# Mutating a minibinder against zinc finger protein RP-8

The target is zinc finger protein RP-8, isoform A, from Cyclorrhapha.

Target sequence: MEIDLGFAEKSDNGAWLSNRYFPSKLGGQPAWLELEALPPTSQLQCSKCRAPKSFLAQLYAPFEDEYNFHRSIYVFLCRNSDCQEAQNASNFTVLRSQLPRKNKFFSEEEPSDVGQPLPAVPCLKKLCAACGCHAPHACSKCKAIHYCSPEHQRAHWPQHKPNCGAPEVATEKPLTQIVFPEFEIVMDSNPVESGEEDKDDEARLAEFQELESSGKTGDLSNVSEAEMDKYFGNSAAADDKTFRQFKKQTAAEPDQIVRYKRGGQPLWITNTVKTVEDQLNKLPNCIACGGERQFEFQIMPQALTLLEDENLDWGVLAVYTCAKSCPIDGYVEELLIKQDIVAEDQS

Starting binder sequence: MEMVAKNEKEVRKFLRQYRGWHIMYYLFEKFLSFLRHLGLRFDDEGSEMRVRVDDNRVYFFYTNGRRTIVLIYDRDEDRVFWRRFDNDDR

Computed backbone of the complex, before any changes:
């Protein structure tokens, strides 16, 4: 079975990433699919610090049935470093939304992909001027601009203040500290398997011995050469096997930021620890239909270089969704399991 | 480029500017695990960790004033090396 790989591409014109074109994208503001029943602010609020979660990515992932003709998966996270826990995804929210072919928001006809991009289809609810999420609160002074939260209102105030009460206020830009840099996620099939040759322990030992002979000897008398070689060679046996597989399967396309295969399995970067295994063994059922959930896609660690946020870290973000992709209205929560990059430490 | 590491977060920030940073960071975590096995921590008083990235290699240097241990990863050849030095000559 083929896997689809996603790559970040800088957009020449961000208007091509509006909801009208059903984008897969990293960063910027969400391109909402369902335009009336937007996620309420409480659904996108961090349970730990209560700040609004930031939009990370969305994937357009339709299939041929009546209620999945349009289908998008959205990923949000809390960016506060104090809310990030090892091997725990409680700071993330994943949402699924879908529409039938005939719906009240989008034409059945595919929009033209030449010339100038068409304007976004407007939401039936107010959007936050800072982040693009549902915004129930208006600026009390001018009442012309809306925010999802007091935090975003305060953060946006220096930009808004000079224009408050002016007729031009509607064109204010998103805050860079709130939204991530915007990229299209371009999906492609990868039938080619790259094979970099795995090194054995003897080759690693020979490399270490050559390097040692070329330099001064340090005082490591309480640690034998065999123990040192075993640790670097053998301590990686379990983690190296999973990590070698990760390198091997990503080597042909090292810049992939997404791997998509609905019903497949994640490509873990290292062995899963017990905390992650427990989450996988206790995967909650779909909240809408009660059915099982299954793996759909993962966000790769390569994506982190694009976010311009030094506080974020992950090895793999594995997204799980309703196996039936059952009929829903609006936006329904799905699941994410986070694996951090950790070398195994048994001592 | 080269940095003196005060903590793991600083090393992640430094490495993240390079293509393949996650591989280099995994090896950094492995190097830290090795040092802990030896009873060494780079945040101990008198200890220092340096991280250097050249064209095709990343270097992790640990020293405690008497001993220096270096882990070297060659990105082009996908090869890991280590070295040890006697720092008493400085």
């Amino acid at each position: 079975m083929e896997i689809d790989l996603g790559f970040a591409e800088k957009s020449d014109n961000g208007a091509w990433l509006s909801n009208r074109y059903f984008p897969s994208k990293l960063g910027g503001q969400p391109a909402w699919l369902e335009l009336e029943a937007l996620p309420p602010t409480s659904q996108l609020q961090c349970s730990k610090c209560r700040a609004p979660k930031s939009f990370l990515a969305q994937l357009y992932a339709p299939f041929e049935d009546e209620y999945n003709f349009h289908r998008s998966i959205y990923v949000f996270l809390c960016r506060n470093s104090d809310c990030q826990e090892a091997q725990n995804a409680s700071n993330f929210t994943v949402l699924r939304s879908q529409l039938p072919r005939k719906n009240k928001f989008f034409s059945e006809e595919e929009p033209s992909d030449v010339g100038q991009p068409l304007p976004a289809v407007p939401c039936l609810k107010k959007l936050c001027a800072a982040c693009g999420c549902h915004a129930p609160h208006a600026c009390s002074k001018c009442k012309a601009i809306h925010y999802c939260s007091p935090e975003h209102q305060r953060a946006h105030w220096p930009q808004h203040k000079p224009n408050c009460g002016a007729p031009e206020v509607a064109t204010e830009k998103p805050l860079t500290q709130i939204v991530f840099p915007e990229f299209e996620i371009v999906m492609d099939s990868n039938p080619v398997e790259s094979g970099e040759e795995d090194k054995d322990d003897e080759a690693r030992l020979a490399e270490f011995q050559e390097l040692e002979s070329s330099g001064k000897t340090g005082d490591l008398s309480n640690v034998s050469e065999a123990e040192m070689d075993k640790y670097f060679g053998n301590s990686a046996a379990a983690d190296d096997k999973t990590f070698r597989q990760f390198k091997k399967q990503t080597a042909a396309e090292p810049d992939q930021i997404v791997r998509y295969k609905r019903g497949g399995q994640p490509l873990w970067i290292t062995n899963t620890v017990k905390t992650v295994e427990d989450q996988l063994n206790k995967l909650p059922n779909c909240i809408a239909c009660g059915g099982e959930r299954q793996f759909e896609f993962q966000i790769m660690p390569q994506a982190l270089t694009l976010l311009e946020d030094e506080n974020l870290d992950w090895g793999v973000l594995a997204v799980y969704t309703c196996a039936k992709s059952c009929p829903i209205d609006g936006y329904v929560e799905e699941l994410l399991i986070k694996q951090d990059i950790v070398a195994e430490d048994q001592s | 480029m080269e940095m003196v590491a005060k903590n793991e977060k600083e090393v992640r920030k430094f490495l993240r500017q390079y293509r393949g940073w996650h591989i280099m960071y995994y090896l950094f975590e492995k190097f830290l695990s090795f040092l802990r096995h030896l009873g060494l921590r780079f945040d101990d008083e008198g200890s220092e960790m340096r991280v250097r990235v050249d064209d095709n290699r990343v270097y992790f240097f640990y020293t405690n004033g008497r001993r220096t241990i270096v882990l070297i990863y060659d990105r082009d050849e996908d090869r890991v090396f280590w070295r040890r030095f006697d720092n008493d000559d400085r």

Every structure and every effect on binding described here comes from computation, not from experiment.

## Trial 1: Arg16Trp

Q: In the binder's first helix, Arg16 lies against target Leu304 and Thr305, hydrogen-bonds to the Leu312 backbone and forms a salt bridge with Asp313. What happens if it becomes tryptophan?

A: The mutation is predicted to be harmful, and the starting design remains the parent sequence. The variant cannot be placed reliably on the target. In this sequence, a larger ring probably does not make up for the lost pairing with target Asp313.

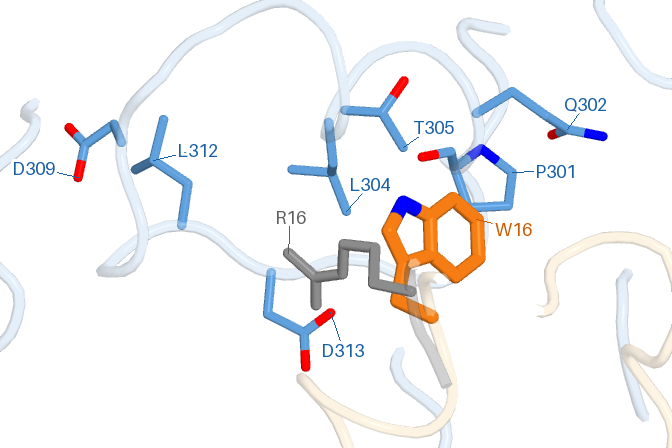
Binder Arg16Trp near target Leu304, Thr305, Leu312 and Asp313, with the old side chain gray, the new one orange and target residues blue. Here and below, any dashes link polar atoms that lie close in one sampled model; some don't hold up in repeat predictions, and the text doesn't count them.

## Trial 2: Tyr26Glu/Val80Asp

Q: Binder Tyr26, in the second helix, hydrogen-bonds to target Asp240 and rests against Phe243, Ile341 and Ala343. Binder Val80, in the fifth strand, only grazes target Phe208. How do acids fare at both positions?

A: The pair is predicted to be very harmful and is discarded. No dependable binding arrangement emerges. Glu26 would put negative charge among nonpolar target groups and close to Asp240, while Asp80 may destabilize the binder's strand. Either could be responsible.

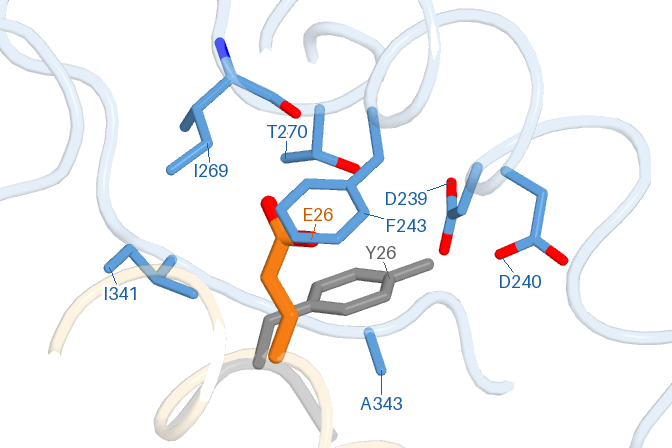
Binder Tyr26Glu, overlaid on the parent complex, near target Asp240, Phe243, Ile341 and Ala343.

## Trial 3: Ile23Lys/Trp82Met

Q: Binder Ile23, in the second helix, contacts target Phe243 and Lys247. Binder Trp82, in the fifth strand, contacts target Phe208 and Met228. What do lysine and methionine do in their places?

A: Together they are predicted to be harmful, so the parent sequence stands. The variant's position is uncertain. Plausibly, Lys23 is repelled by target Lys247, or Met82 covers less nonpolar surface than the tryptophan ring.

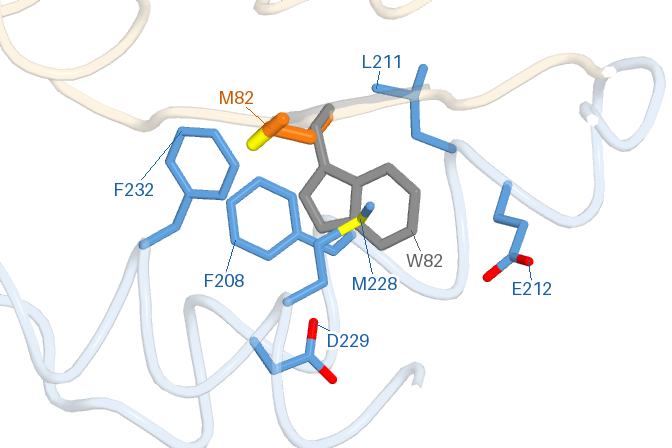
Binder Trp82Met, overlaid on the parent complex, near target Phe208, Met228 and Phe232.

## Trial 4: Phe31Leu/Leu71Tyr/Glu77Tyr/Arg79Met

Q: Binder Phe31 (second helix) and Leu71 (fourth strand) both touch target Phe232. The binder's loop residue Glu77 brushes target Lys199, and its Arg79 sits near that like charge while forming a salt bridge with target Glu207. What comes of changing all four?

A: The set is predicted to be harmless but no better, and is not kept. Leu31 loses steady contact, whereas Tyr71 still meets target Phe232. Tyr77 reaches target Glu207 and Leu211, and Met79 reaches Phe208. The new packing may offset the loss of the salt bridge and of binder Tyr26's hydrogen bond.

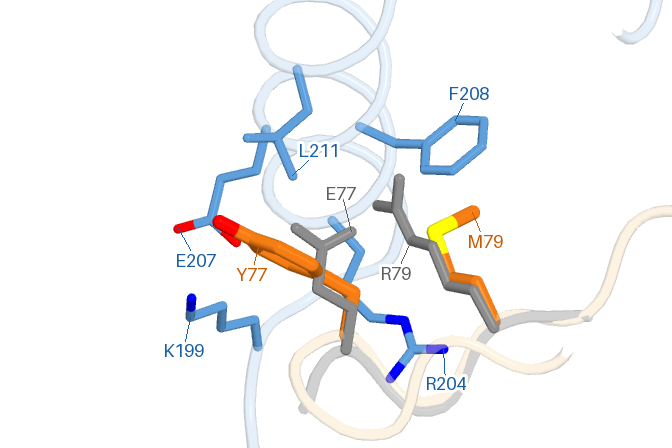
Binder Arg79Met and Glu77Tyr near target Lys199, Glu207, Phe208 and Leu211, with the parent binder overlaid on the variant complex.

## Trial 5: Arg16Thr/Phe34Asp/Val80Arg/Arg84Tyr

Q: Binder Arg16 pairs with target Asp313, and binder Val80 skims target Phe208. Phe34, in the binder's second helix, nestles against target Met228, Tyr231 and Phe232. Binder Arg84 forms a salt bridge with target Glu212 and contacts Gly218 and Leu220. How does this combination do?

A: It is predicted to be harmful and is dropped. The model settles on no trustworthy complex. Losing the arginines' salt bridges could matter, as could forcing Asp34 against a hydrophobic patch, where a charge is poorly solvated.

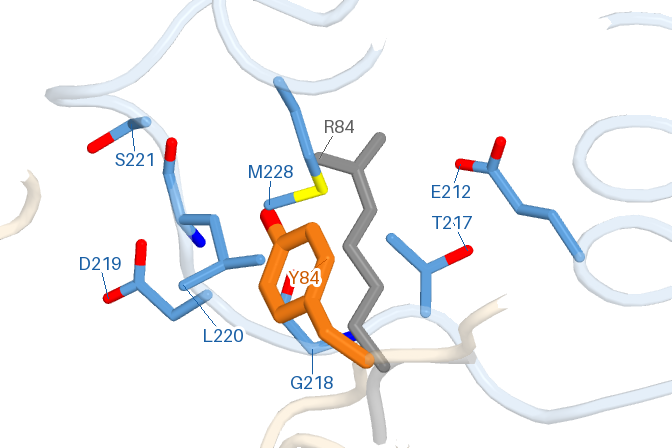
Binder Arg84Tyr, overlaid on the parent complex, near target Glu212, Gly218 and Leu220.

## Trial 6: Arg12Lys/Tyr26Phe/Phe31Leu/Arg66Leu

Q: Binder Arg12, in the first helix, just reaches target Asp313. The binder's Tyr26 hydrogen-bonds to target Asp240, its Phe31 touches target Phe232, and its loop residue Arg66 has no lasting contact. What is the effect of these substitutions?

A: The prediction is that they are harmless, without gain, so the parent sequence is unchanged. Lys12 forms a salt bridge with target Asp313 as binder Arg16 loses its own. Phe26 fits against target Phe243, Thr270 and Ile341 through Ala343, suggesting that the ring matters more than the hydroxyl. Leu31 keeps its contact this time, and Leu66 makes none.

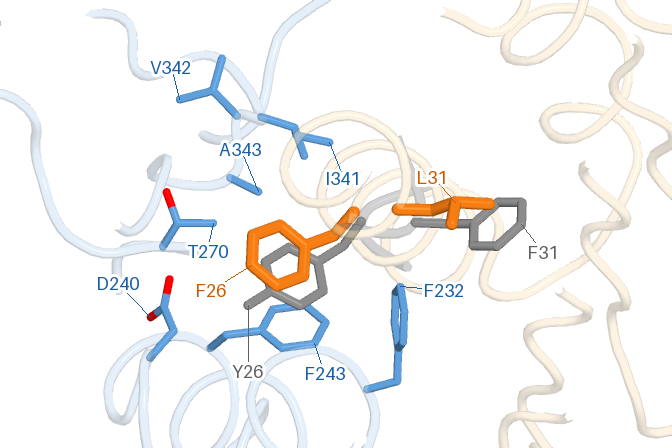
Binder Tyr26Phe and Phe31Leu near target Phe232, Asp240, Phe243 and Ile341.

## Trial 7: Arg16Tyr/His22Pro/Arg67Ile/Trp82Val

Q: Binder His22, early in the second helix, sits against target Phe246, Ile269, Pro301 and Gln302. The binder's loop residue Arg67 grazes target Leu220 and Asn222. What if both change, along with binder Arg16, by target Asp313, and binder Trp82, by target Phe208 and Met228?

A: This variant is predicted to be harmful and is set aside. Its contacts cannot be modelled with confidence. Proline lacks a backbone NH and may distort the helix, valine fills far less space than tryptophan, and Tyr16 cannot form a salt bridge. Their effects cannot be separated.

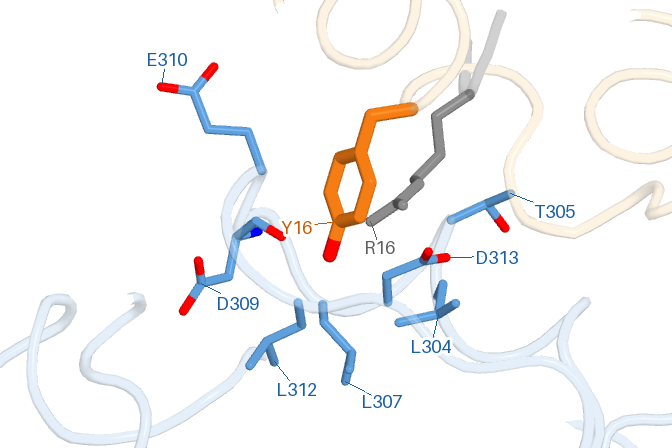
Binder Arg16Tyr, overlaid on the parent complex, near target Leu304, Thr305 and Asp313.

## Trial 8: Leu27Tyr

Q: Binder Leu27, in the second helix, makes no consistent contact with the target. What does tyrosine do there?

A: This single mutation is predicted to be very helpful, and the variant becomes the parent sequence. Tyr27 lies against target Asp239 and Phe243 and hydrogen-bonds to Asp239 and Lys247. Binder Tyr26 and Lys30 also gain hydrogen bonds to the target backbone, though Tyr26's earlier bond and binder Lys9's bond to target Asn311 disappear. Tyrosine probably suits the site because its ring reaches a nonpolar surface while its hydroxyl satisfies the charged neighbors.

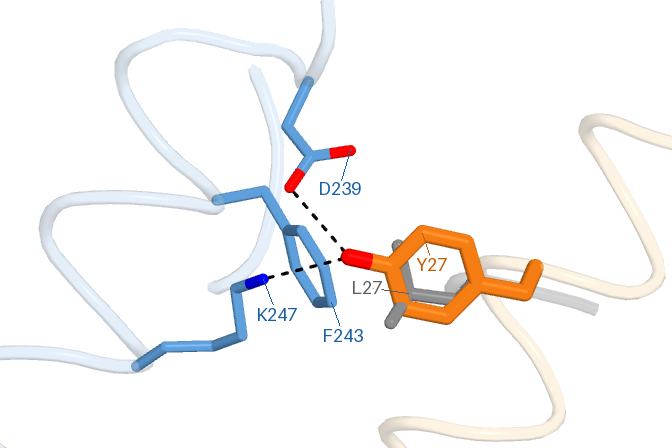
Binder Leu27Tyr near target Asp239, Phe243 and Lys247.

## Trial 9: Arg16Tyr/Arg19Leu/Glu29Tyr/Phe85Tyr

Q: Binder Arg16 and the loop residue Arg19 form salt bridges with target Asp313 and Asp255, respectively. Binder Glu29 (second helix) brushes target Ile341, and binder Phe85 (a loop) brushes target Leu220. How does the new parent sequence respond to these four mutations?

A: They are predicted to be harmless, though no improvement, and are not carried forward. Tyr16 touches target Thr305, Leu19 touches Pro254, and Tyr29 covers Ile341 through Ala343, while Tyr85 has no stable contact. Binder Arg12 now engages target Glu310 and Asp313. These gains seem to balance the lost salt bridges.

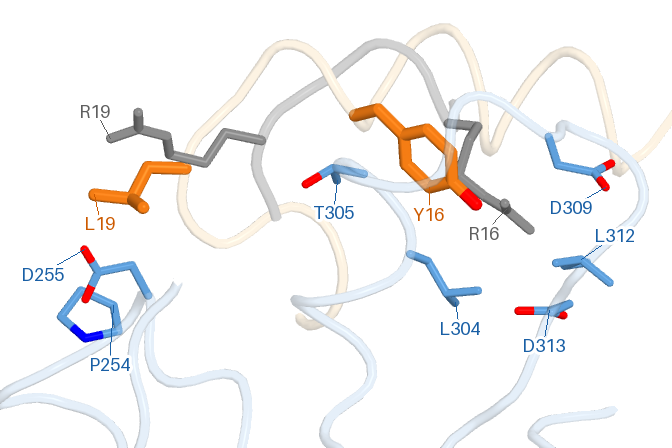
Binder Arg16Tyr and Arg19Leu near target Pro254, Asp255, Thr305 and Asp313.

## Trial 10: Lys13Leu/Val80Ile/Arg84Pro/Phe85Tyr

Q: Binder Lys13, in the first helix, forms a salt bridge with target Glu310. In the parent sequence, Val80 has no steady contact, while Arg84 and Phe85 only skim target Leu220, with Arg84 also near Val223. What follows from replacing them?

A: The combination is predicted to be helpful and becomes the parent sequence. Leu13 still leans on target Glu310, Pro84 grazes Thr217 and Gly218, and Ile80 and Tyr85 make no lasting contact. The new side chains do little to explain the gain. It may be indirect, since binder Arg12 gains a salt bridge with target Asp313 and binder Lys9 regains its bond to target Asn311.

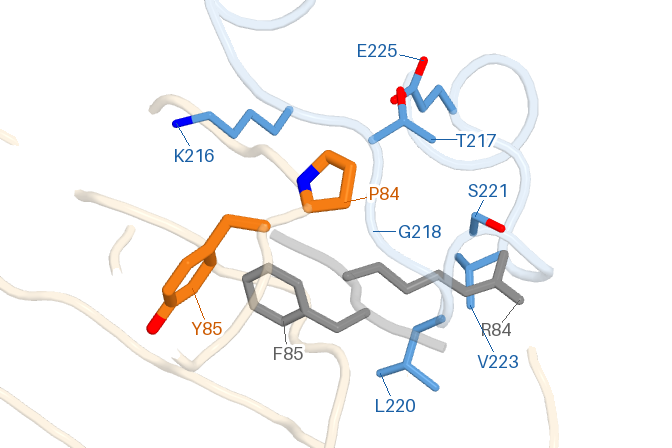
Binder Arg84Pro and Phe85Tyr near target Thr217, Gly218, Leu220 and Val223.

## Trial 11: Arg16Trp/Tyr25Arg

Q: Binder Arg16 touches target Leu304, bonds to the Leu312 backbone and pairs with Asp313. Binder Tyr25, in the second helix, rests on target Ile341. What happens when they become tryptophan and arginine?

A: The two are predicted to be helpful together, giving a new parent sequence. Trp16 spreads across target Leu304, Thr305, Asp309 and Glu310. Arg25 keeps the Ile341 contact and forms a salt bridge with Asp313, while binder Arg12 bonds to the backbone of target Glu310 and Leu312.

Arg16Trp alone is predicted to be harmful in the starting design. Here, Arg12 and Arg25 probably take over the polar duties, freeing position 16 for packing, although the other intervening mutations may contribute.

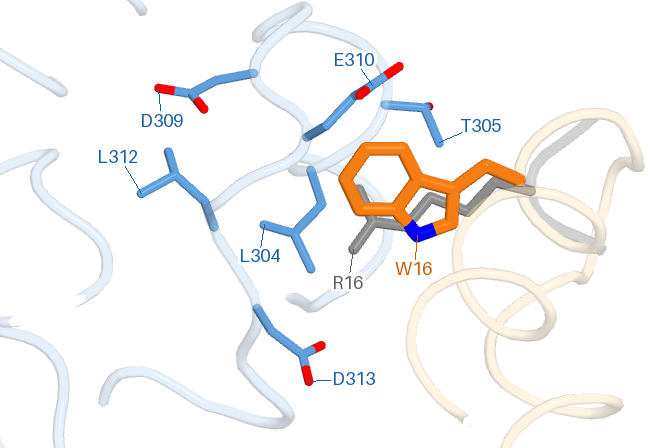
Binder Arg16Trp near target Leu304, Thr305, Asp309, Glu310 and Asp313.

## Trial 12: Ser33Asn/Arg67Ile

Q: Binder Ser33, in the second helix, lightly touches target Tyr231, Ala343 and Asp345, and binder Arg67 grazes target Asn222. Do asparagine and isoleucine change anything?

A: Predicted to be harmless, the pair brings no advantage and is not kept. Asn33 hydrogen-bonds to the backbone of target Ala343, and Ile67 rests against Asn222. Such contacts probably add little because they lie at the edge of the interface, where water competes.

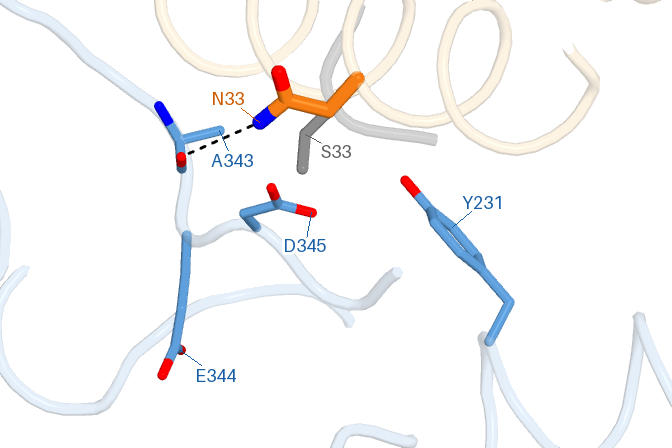
Binder Ser33Asn near target Tyr231, Ala343 and Asp345.

## Trial 13: Ile23Leu/Glu29Tyr/Phe34Trp/Arg67Gln

Q: Binder Ile23 contacts target Phe243, Phe246 and Lys247, and binder Glu29 contacts target Ile341 and Val342. The binder's Phe34 meets target Met228 and Tyr231, and its Arg67 brushes target Asn222. How do these replacements fare?

A: The set is predicted to be harmful, and the parent sequence stays. Leu23 keeps the same partners, Tyr29 adds target Ala343, Trp34 adds Phe232, and Gln67 loses contact. The binder shifts, however, separating its Arg25 from target Ile341 and its Trp82 from target Asp229. Extra bulk may disturb the fit, but the contacts alone do not explain the decline.

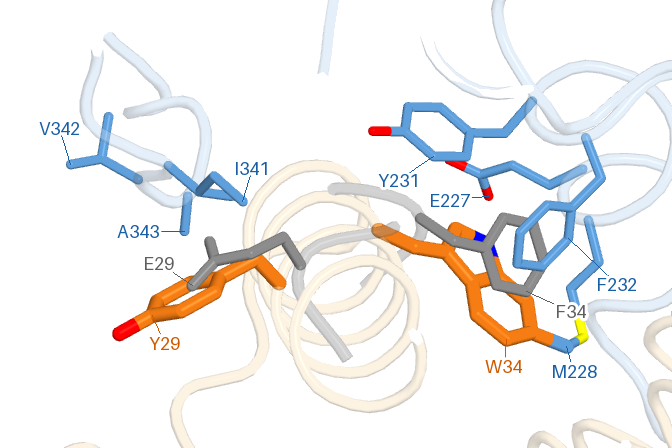
Binder Phe34Trp and Glu29Tyr near target Met228, Tyr231, Phe232 and Ile341.

## Trial 14: His22Pro/Ser33Asn/Phe34Leu/Arg67Ile

Q: Binder His22 touches target Phe246 and Pro301 and hydrogen-bonds to Gln302, while binder Phe34 lies on target Met228 and Tyr231. What if both change along with binder Ser33 and Arg67, which graze the target near Ala343 and Asn222?

A: The result is predicted to be very harmful and is not kept. Pro22 retains its neighbors but loses the hydrogen bond. Leu34 adds target Phe232, Asn33 bonds to the Asp345 backbone, and Ile67 only skims Asn222. The binder shifts, and its Lys9 and Arg12 lose hydrogen bonds to target Asn311 and Glu310. Since Ser33Asn/Arg67Ile is predicted to be harmless on the same parent sequence, suspicion falls on the proline or the smaller Leu34.

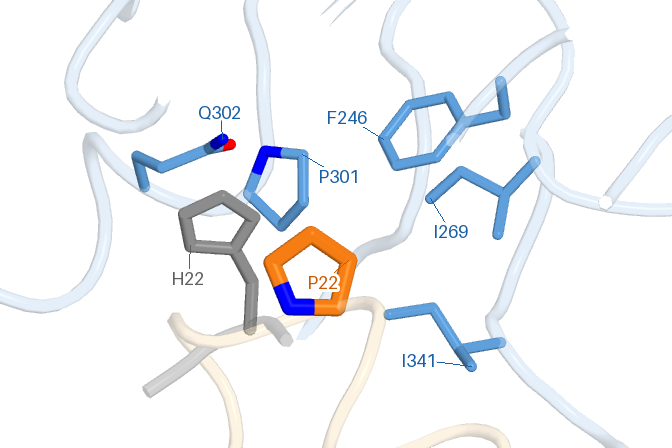
Binder His22Pro near target Phe246, Pro301 and Gln302.

## The best design and what the target favors

The best design comes from trial 11 and is predicted to bind far better than the start. It carries Lys13Leu/Arg16Trp/Tyr25Arg/Leu27Tyr/Val80Ile/Arg84Pro/Phe85Tyr.

Final binder sequence: MEMVAKNEKEVRLFLWQYRGWHIMRYYFEKFLSFLRHLGLRFDDEGSEMRVRVDDNRVYFFYTNGRRTIVLIYDRDEDRIFWRPYDNDDR

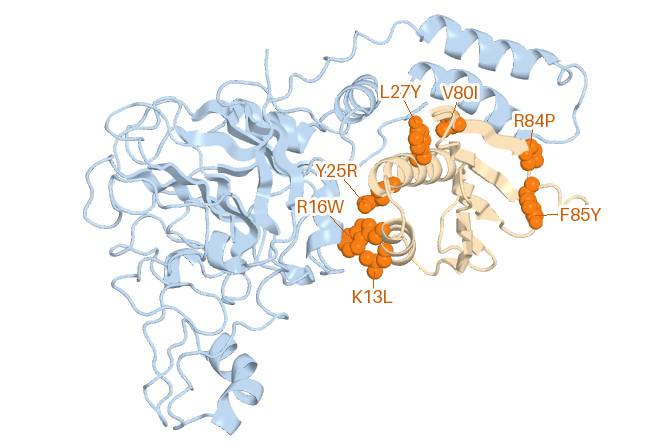
The final complex, with the target pale blue, the binder pale orange and the side chains that differ from the start as orange spheres.

The predictions favor a binder whose second helix carries much of the interface. The clearest preference is tyrosine at binder position 27, against target Phe243 and Lys247. Beside it, the modelled interface uses an aromatic ring at binder position 26, Ile23 against target Phe243 and Phe246, and Trp21 and His22 around target Pro301. Binder Phe34, Leu71 and Trp82 cover the hydrophobic patch of target Met228, Tyr231 and Phe232.

Near target Asp313, the predictions favor positive charge, supplied by binder Arg12 and Arg25. With those in place, tryptophan at binder position 16 suits target Leu304 and Thr305.

They disfavor removing binder Arg16 without another partner for target Asp313. Charges at binder positions 23, 26, 34 and 80, proline at 22, resizing Phe34 and shrinking Trp82 also look risky, although each appears only alongside other mutations. Added contacts at the rim bring no predicted gain by themselves.